Researcher: The site on this Pseudomonas Arm DNA-binding domain-containing protein is mostly β-strand, with aromatic and aliphatic side chains lying among lysines and arginines. How does a 65-residue minibinder cover the greasy parts while accommodating the charges?

The target sequence is: MANITDKAMKAKPGQTHKWMSEVAIWGHGSLLARITPSGDRLFYFQYTNETGKRYALPIGTYGAGDDSATMTLSDARQRAMELASLHKTGIKNIREHLESKETARIAARNAELARLDAERATAETS

The starting binder is: QKTIEIEAESKEFALMILLMDVKKGEITSIDVLIITVNGKEEKLPIDLEEFKKKYGKQNYEFVKQ

Predicted complex (target, then binder):
Amino acid sequence: MANITDKAMKAKPGQTHKWMSEVAIWGHGSLLARITPSGDRLFYFQYTNETGKRYALPIGTYGAGDDSATMTLSDARQRAMELASLHKTGIKNIREHLESKETARIAARNAELARLDAERATAETS
Amino acid sequence: QKTIEIEAESKEFALMILLMDVKKGEITSIDVLIITVNGKEEKLPIDLEEFKKKYGKQNYEFVKQ
Repeated sequence: MANITDKAMKAKPGQTHKWMSEVAIWGHGSLLARITPSGDRLFYFQYTNETGKRYALPIGTYGAGDDSATMTLSDARQRAMELASLHKTGIKNIREHLESKETARIAARNAELARLDAERATAETS
Repeated sequence: QKTIEIEAESKEFALMILLMDVKKGEITSIDVLIITVNGKEEKLPIDLEEFKKKYGKQNYEFVKQ
């Protein structure tokens, strides 16, 4: 079977959505692509969590990958493989896991900024 | 009775996920679909053969690695 191709991703938008998928790791998720009638070309990671609930997690927008707004097909495949590999290790609640990691990252950054601000304030009073 | 749960950005997206999983052979029977969109649940009775007929002409390509 053929994989999703750049030719397929560049297809002219129709009056209905066009859907494409390819397996990242069998049993652990798929890369999905959607071309909307308005011309948006979107990537998702499809997976099933521990309870059997099915999700499509948005992961980006198709493009040249030369700015932060877009990702190439190769970028999308790499991201889908990363998430499928994570799923294979037993972390099935992908969205919640990523949200938890982002929350922890923000909290750590805020704590560091507060520490530096306190150091600055102390230096100014001495 | 077989229940399938899908969370997606819209009802139409969730129905497409069901179609794709049926075409892959990952879902072989279903009686009820539970769709969650923006935290709101909707329960839809599904007759699988009627579903395939209604949605089987959607613009969908399954590509295996």

Modeller: In the starting model, the binder's first strand pairs with the target backbone at R54, its first helix lies over target W19 and L32, and its C-terminal loop runs along target W19 to S21. All structures here are predicted, and every binding outcome is computed from them rather than measured. Each variant is compared with the baseline, the best design up to that point.

Researcher: Does I6A with V63D impair predicted binding?

Modeller: Yes, severely. Binder I6, in the first strand, rests against target R54. Binder V63, in the C-terminal loop, contacts target A2 and N3 and makes a backbone hydrogen bond with S21. The variant cannot be placed reliably on the target. Both mutations remove hydrophobic surface and one adds a charge, but their effects cannot be separated.

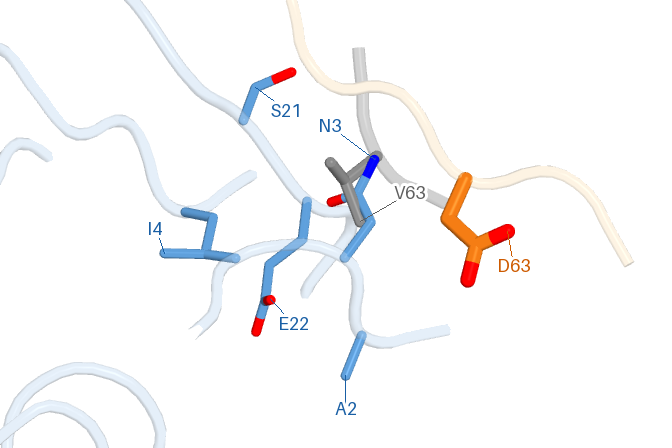
V63D is shown with target A2, N3, I4, S21 and E22; in close-ups the old side chain is gray, the new one orange and the target's residues blue. In every panel, a dashed line is a polar contact in that particular model; some don't hold up in repeat predictions, and the text doesn't count them.

Researcher: Does the variant with E7Q and M16E retain, exceed or fall short of the baseline's binding?

Modeller: It is predicted to fall far short, with no dependable bound arrangement. Binder E7, in the first strand, forms salt bridges with target K53 and R95, which neutral glutamine cannot make. Binder M16, in the helix, lies on target W19, where a carboxylate would suit the ring poorly. Either mutation could be responsible.

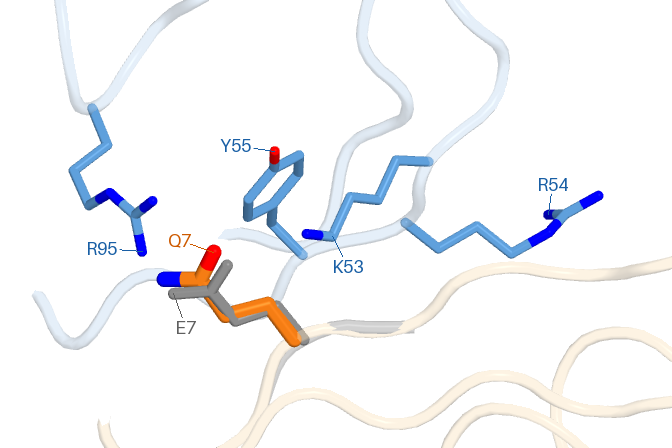
E7Q is shown with target K53, R54, Y55 and R95, the variant laid onto the earlier design's pose.

Researcher: Does K24S make this a weaker binder?

Modeller: Yes, much weaker in the prediction. Binder K24, in the helix, hydrogen-bonds to target Q46, whereas serine only grazes target W26, probably being too short for the original bond. Binder T36 gains a hydrogen bond to target K53, but binder E9 and I27 lose their packing against target Y44 and R54, respectively. The cost may therefore extend beyond the mutated site.

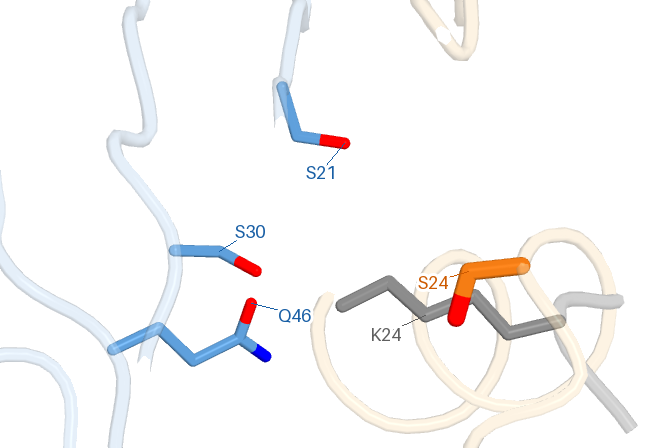
K24S is shown with target S21, S30 and Q46.

Researcher: So if I introduce E5Y and I6V, does binding go down?

Modeller: No, predicted binding goes up, and this variant becomes the baseline. Both strand positions keep their roles: Y5 lies against target K53 and pairs with the R54 backbone, while V6 contacts R54. Binder I4 and I17 now also meet R54, and binder K24 hydrogen-bonds to target S30. Binder E26 loses its salt bridge to R54, and binder E9 its packing on target Y44. Tyrosine and valine both favor strands, and an aromatic ring suits a lysine neighbor, but neither mutation can be credited alone.

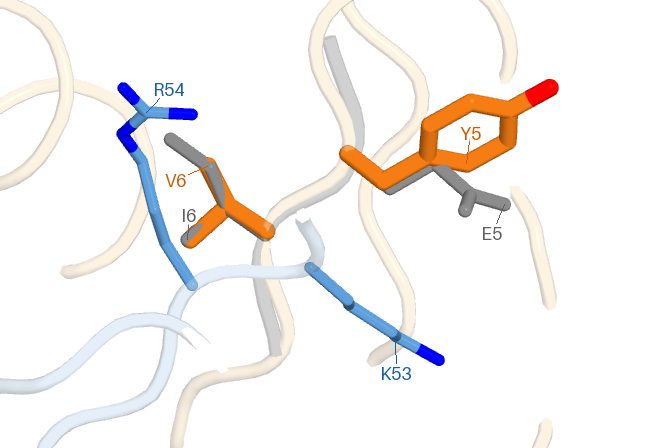
E5Y and I6V are shown with target K53 and R54.

Researcher: True or false: E12A would cost the binder some of its binding.

Modeller: True, and the predicted loss is large. Binder E12, in the helix, only brushes target H17, and alanine makes no lasting contact. So faint a contact does not explain the result. The negative charge may help near this basic surface, but that is an inference.

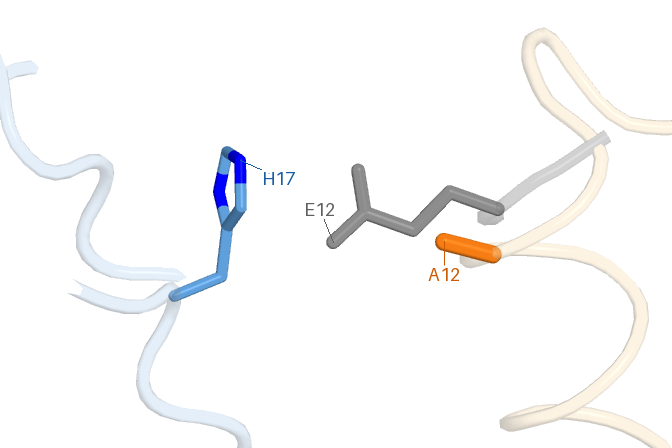
E12A is shown with target H17.

Researcher: Does E61A together with V63L impair binding?

Modeller: Yes, modelled binding is badly impaired. In the C-terminal loop, binder E61 makes backbone hydrogen bonds with target W19 and S21. Alanine keeps the S21 bond and touches target M20, but the W19 bond goes, as does the one from binder N59. At position 63, valine's contact with target N3 gives way to leucine skimming N3 and S21. Binder E9 regains packing on target Y44, yet the loop appears less well seated.

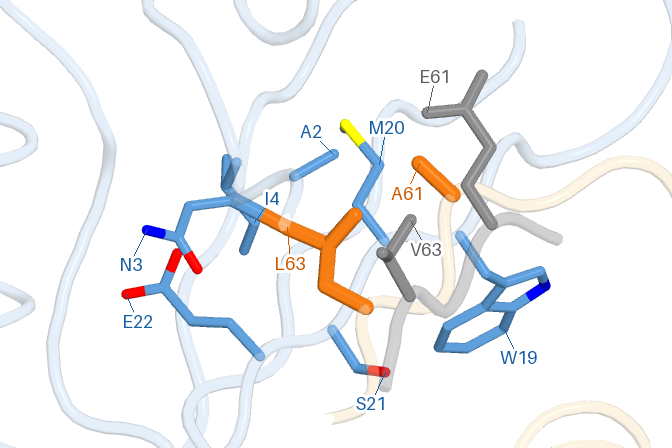
E61A and V63L are shown with target A2, N3, I4, W19, M20, S21 and E22.

Researcher: Does the E26G and F62D variant retain, exceed or fall short of the baseline?

Modeller: It falls far short in predicted binding, and its placement is uncertain. Binder E26, in a loop, lies only lightly against target W26 and R54, while binder F62 covers target V23. Aspartate would replace that hydrophobic contact with a charge, and glycine could loosen its own loop. Neither explanation is isolated here.

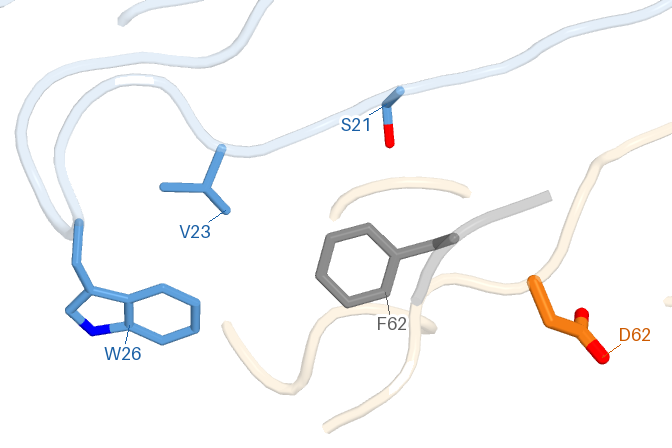
F62D is shown with target S21, V23 and W26.

Researcher: Does F13Y make it a weaker binder?

Modeller: Yes, it is predicted to be far weaker. Binder F13 projects from the helix into a patch formed by target W19, L32, Y44 and A56. With tyrosine, no credible complex emerges. The only addition is a hydroxyl, so I infer that this largely nonpolar space has no room or hydrogen-bond partner for it.

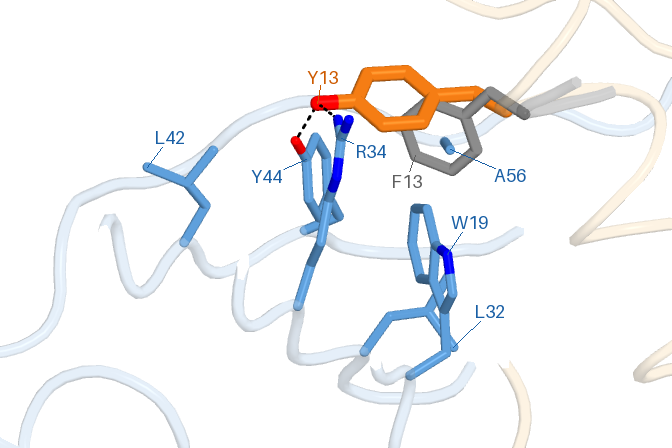
F13Y is shown with target W19, L32, R34, L42, Y44 and A56.

Researcher: If I introduce V6T and F62M, does binding go down?

Modeller: Yes, predicted binding drops steeply, and the docking becomes unreliable. Threonine has nearly valine's shape but brings a hydroxyl to where binder V6 meets target R54. Methionine stays hydrophobic but replaces the flat ring of binder F62 on target V23 with a flexible chain. Both look conservative, and the loss could come from either or both.

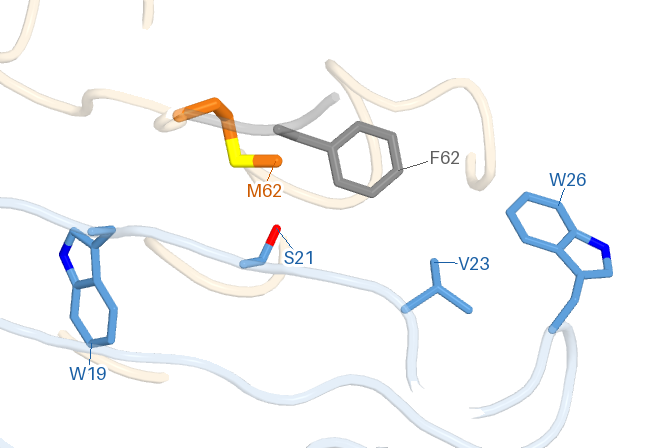
F62M is shown with target W19, S21, V23 and W26.

Researcher: True or false: E26K with E61M would cost some binding.

Modeller: True, a great deal is lost in the prediction, and no well-defined complex remains. Lysine at binder position 26 could be repelled by nearby target R54. Binder E61 bonds to target W19 and S21 through its backbone, which methionine could also do, so those contacts offer no explanation. Together the mutations make the binder more positive, which may suit this basic site poorly.

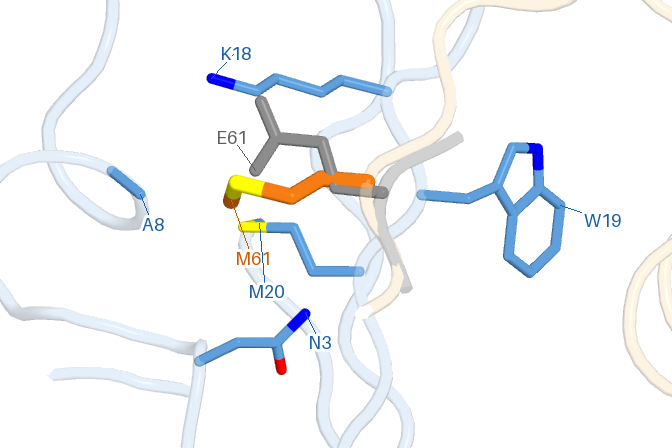
E61M is shown with target N3, A8, K18, W19 and M20.

Researcher: Does V6D with Q65S impair binding?

Modeller: Yes, heavily, according to the prediction, which finds no trustworthy pose. Aspartate might seem a good partner for target R54, but binder V6 offers that residue a nonpolar surface, and aspartate is a poor strand former. Meanwhile, the binder's terminal Q65 hydrogen-bonds to the backbone of target M1 and V23, which serine may not reach. The blame cannot be divided.

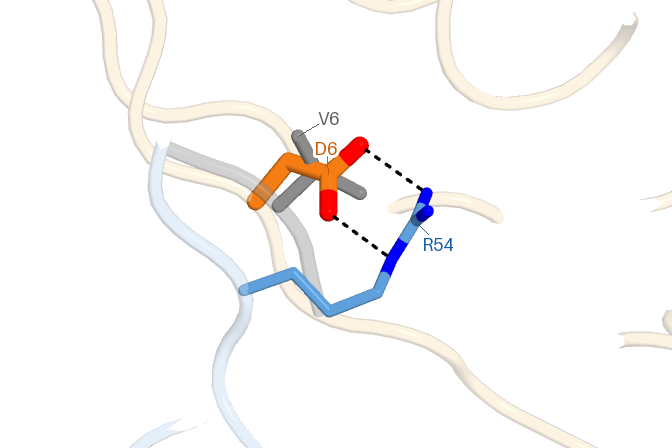
V6D is shown with target R54.

Researcher: Does the E7K and E9K variant retain, exceed or fall short of the baseline?

Modeller: Its expected binding falls far short, without a convincing placement. Binder E7 forms salt bridges with target K53 and R95, and binder E9, in the following loop, forms one with target R34. Lysines would turn these attractions into repulsions, a plausible cause, though the share of each mutation is unknown.

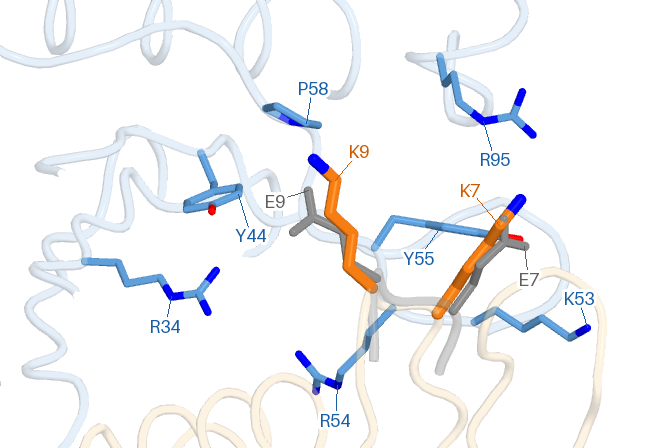
E7K and E9K are shown with target R34, Y44, K53, R54, Y55, P58 and R95.

Researcher: Does F13M make this a weaker binder?

Modeller: No, predicted binding is about the same, so the baseline keeps F13. Methionine still contacts target W19 and Y44 but gives up L32 and A56, while binder E9 gains packing on Y44. The position apparently needs no aromatic ring, and a flexible nonpolar chain can serve.

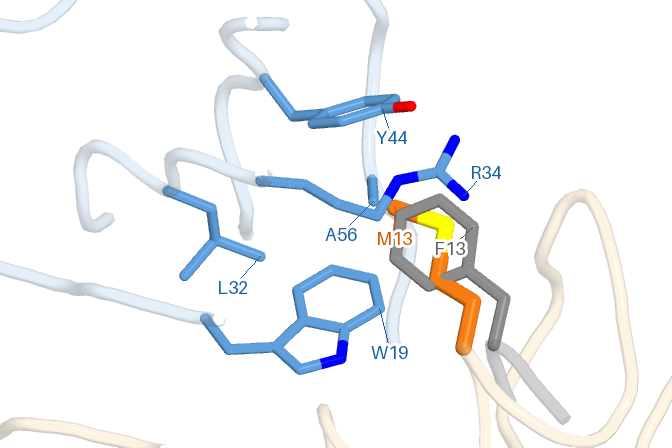
F13M is shown with target W19, L32, R34, Y44 and A56.

Researcher: So if I introduce E7D, does binding go down?

Modeller: Yes, it drops sharply in the model. Aspartate retains glutamate's backbone pairing with target R54, its contact with Y55 and its salt bridge to R95. It still touches target K53, but that salt bridge is gone. The charge is unchanged, so glutamate's extra methylene probably provides the reach to engage both basic partners.

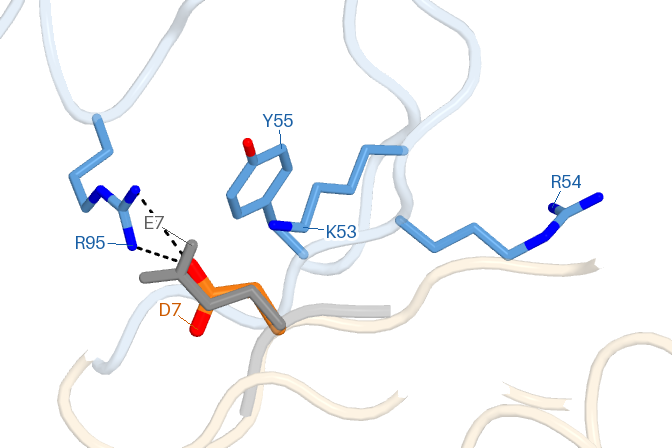
E7D is shown with target K53, R54, Y55 and R95.

Researcher: True or false: E7Y would cost some binding.

Modeller: True, much of the predicted binding is lost. Tyrosine keeps the backbone pairing with target R54, lies against K53 and Y55, and hydrogen-bonds to K53, but the salt bridges to K53 and R95 disappear. Binder I4 also leaves target R54, while binder M20 gains contact with target W19. Taken with E7D, this suggests that position 7 needs both charge and length.

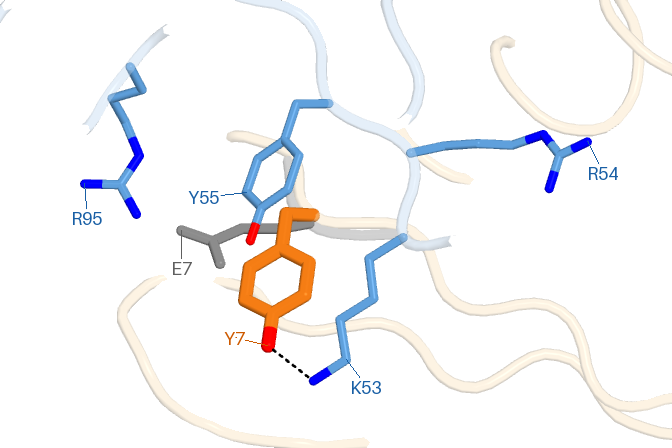
E7Y is shown with target K53, R54, Y55 and R95.

Researcher: Does M16Q impair binding?

Modeller: Yes, the predicted damage is severe, and the binder has no reliable position on the target. Glutamine is close to methionine in size, but would set a polar amide where binder M16 covers target W19. The tryptophan likely needs a nonpolar partner here, which would also fit the earlier variant containing M16E.

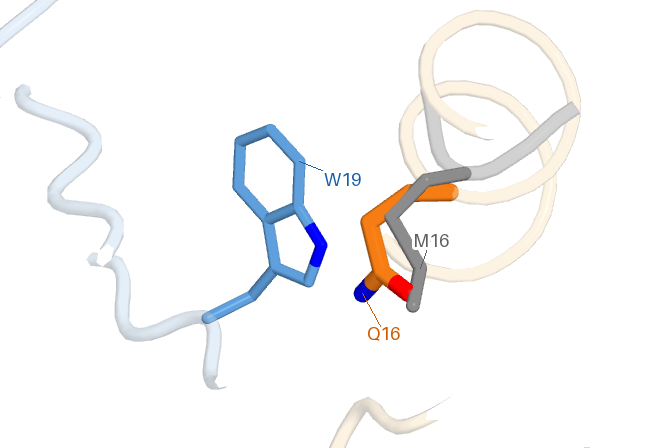
M16Q is shown with target W19.

Researcher: Does V63L alone retain, exceed or fall short of the baseline's binding?

Modeller: It is predicted to fall far short. Binder V63 sits against target N3, whereas leucine makes only glancing contact with N3 and S21. Binder K24 loses its hydrogen bond to target S30, although binder E9 gains packing on target Y44. Valine's compact, β-branched shape may seat the loop better. V63L could thus account for the earlier loss with E61A, whose own effect remains unknown.

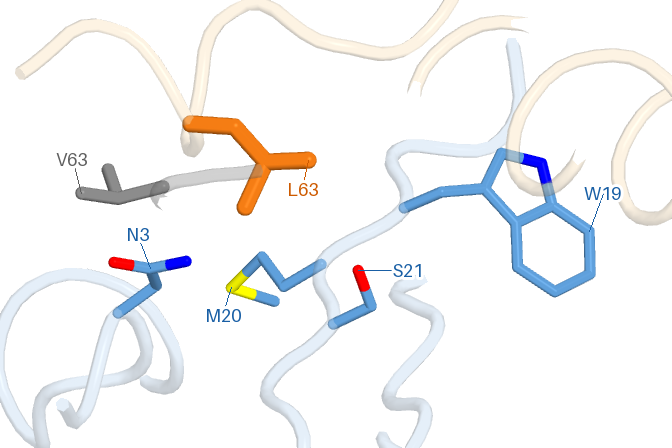
V63L is shown with target N3, W19, M20 and S21, the old binder laid onto the new pose.

Researcher: Does F13V make it a weaker binder?

Modeller: No, it is predicted to be stronger, and V13 is carried forward. Valine keeps only target W19 from phenylalanine's patch, but its neighbors gain. Binder E7 adds a backbone hydrogen bond with target A56, binder E9 settles against target Y44, and binder E12 hydrogen-bonds to target H17. The bonds from binder K24 to target S30 and binder N59 to target W19 are lost. A smaller side chain may let this region sit closer, consistent with methionine being tolerated and tyrosine faring badly.

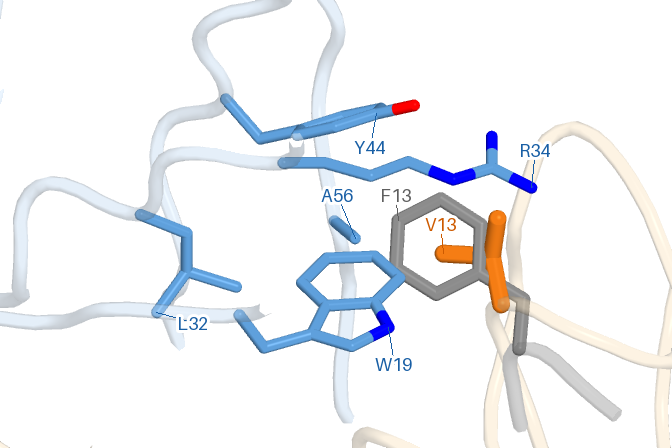
F13V is shown with target W19, L32, R34, Y44 and A56.

Researcher: Which design is best overall?

Modeller: The one carrying E5Y, I6V and F13V. It is predicted to bind far better than the start, with a confidently modelled interface.

Its sequence is: QKTIYVEAESKEVALMILLMDVKKGEITSIDVLIITVNGKEEKLPIDLEEFKKKYGKQNYEFVKQ

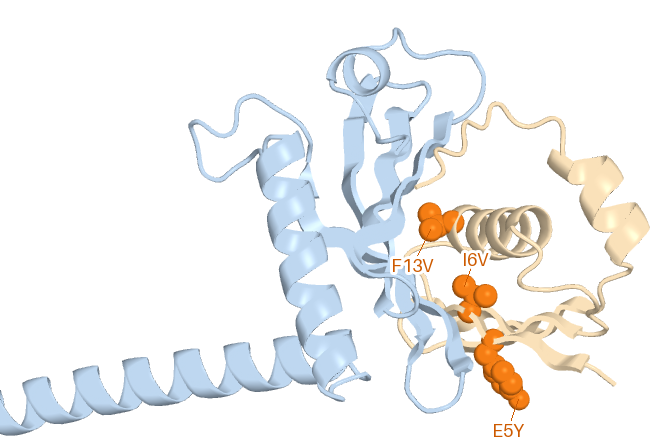
The whole final complex is shown, target pale blue and binder pale orange, with side chains that differ from the start as orange spheres.

Researcher: What does this target want from a binder?

Modeller: The predictions favor a strand paired with target R54 and A56, with binder Y5 against target K53 and nonpolar I4 and V6 against R54. They favor glutamate at binder position 7, bridging target K53 and R95. Acidic partners for the other basic residues complete the final model: binder E9 and E12 for target R34, and binder D21 for target R54.

On the helix, they favor a small nonpolar residue at position 13 and methionine at 16, both on target W19, with binder I17 and M20 extending the cover. Lysine is preferred to serine at 24, although it has no steady contact in the final model. In the C-terminal loop, they favor valine at 63 against target N3, alongside binder Y60 and the E61 backbone on target W19.

They disfavor shortening or neutralizing E7, trimming E12 to alanine, tyrosine at 13, polar residues at 16 and leucine at 63. Reversing acidic charges, putting alanine or polar residues at 6, and replacing F62 also look risky, though that evidence comes only from paired mutations.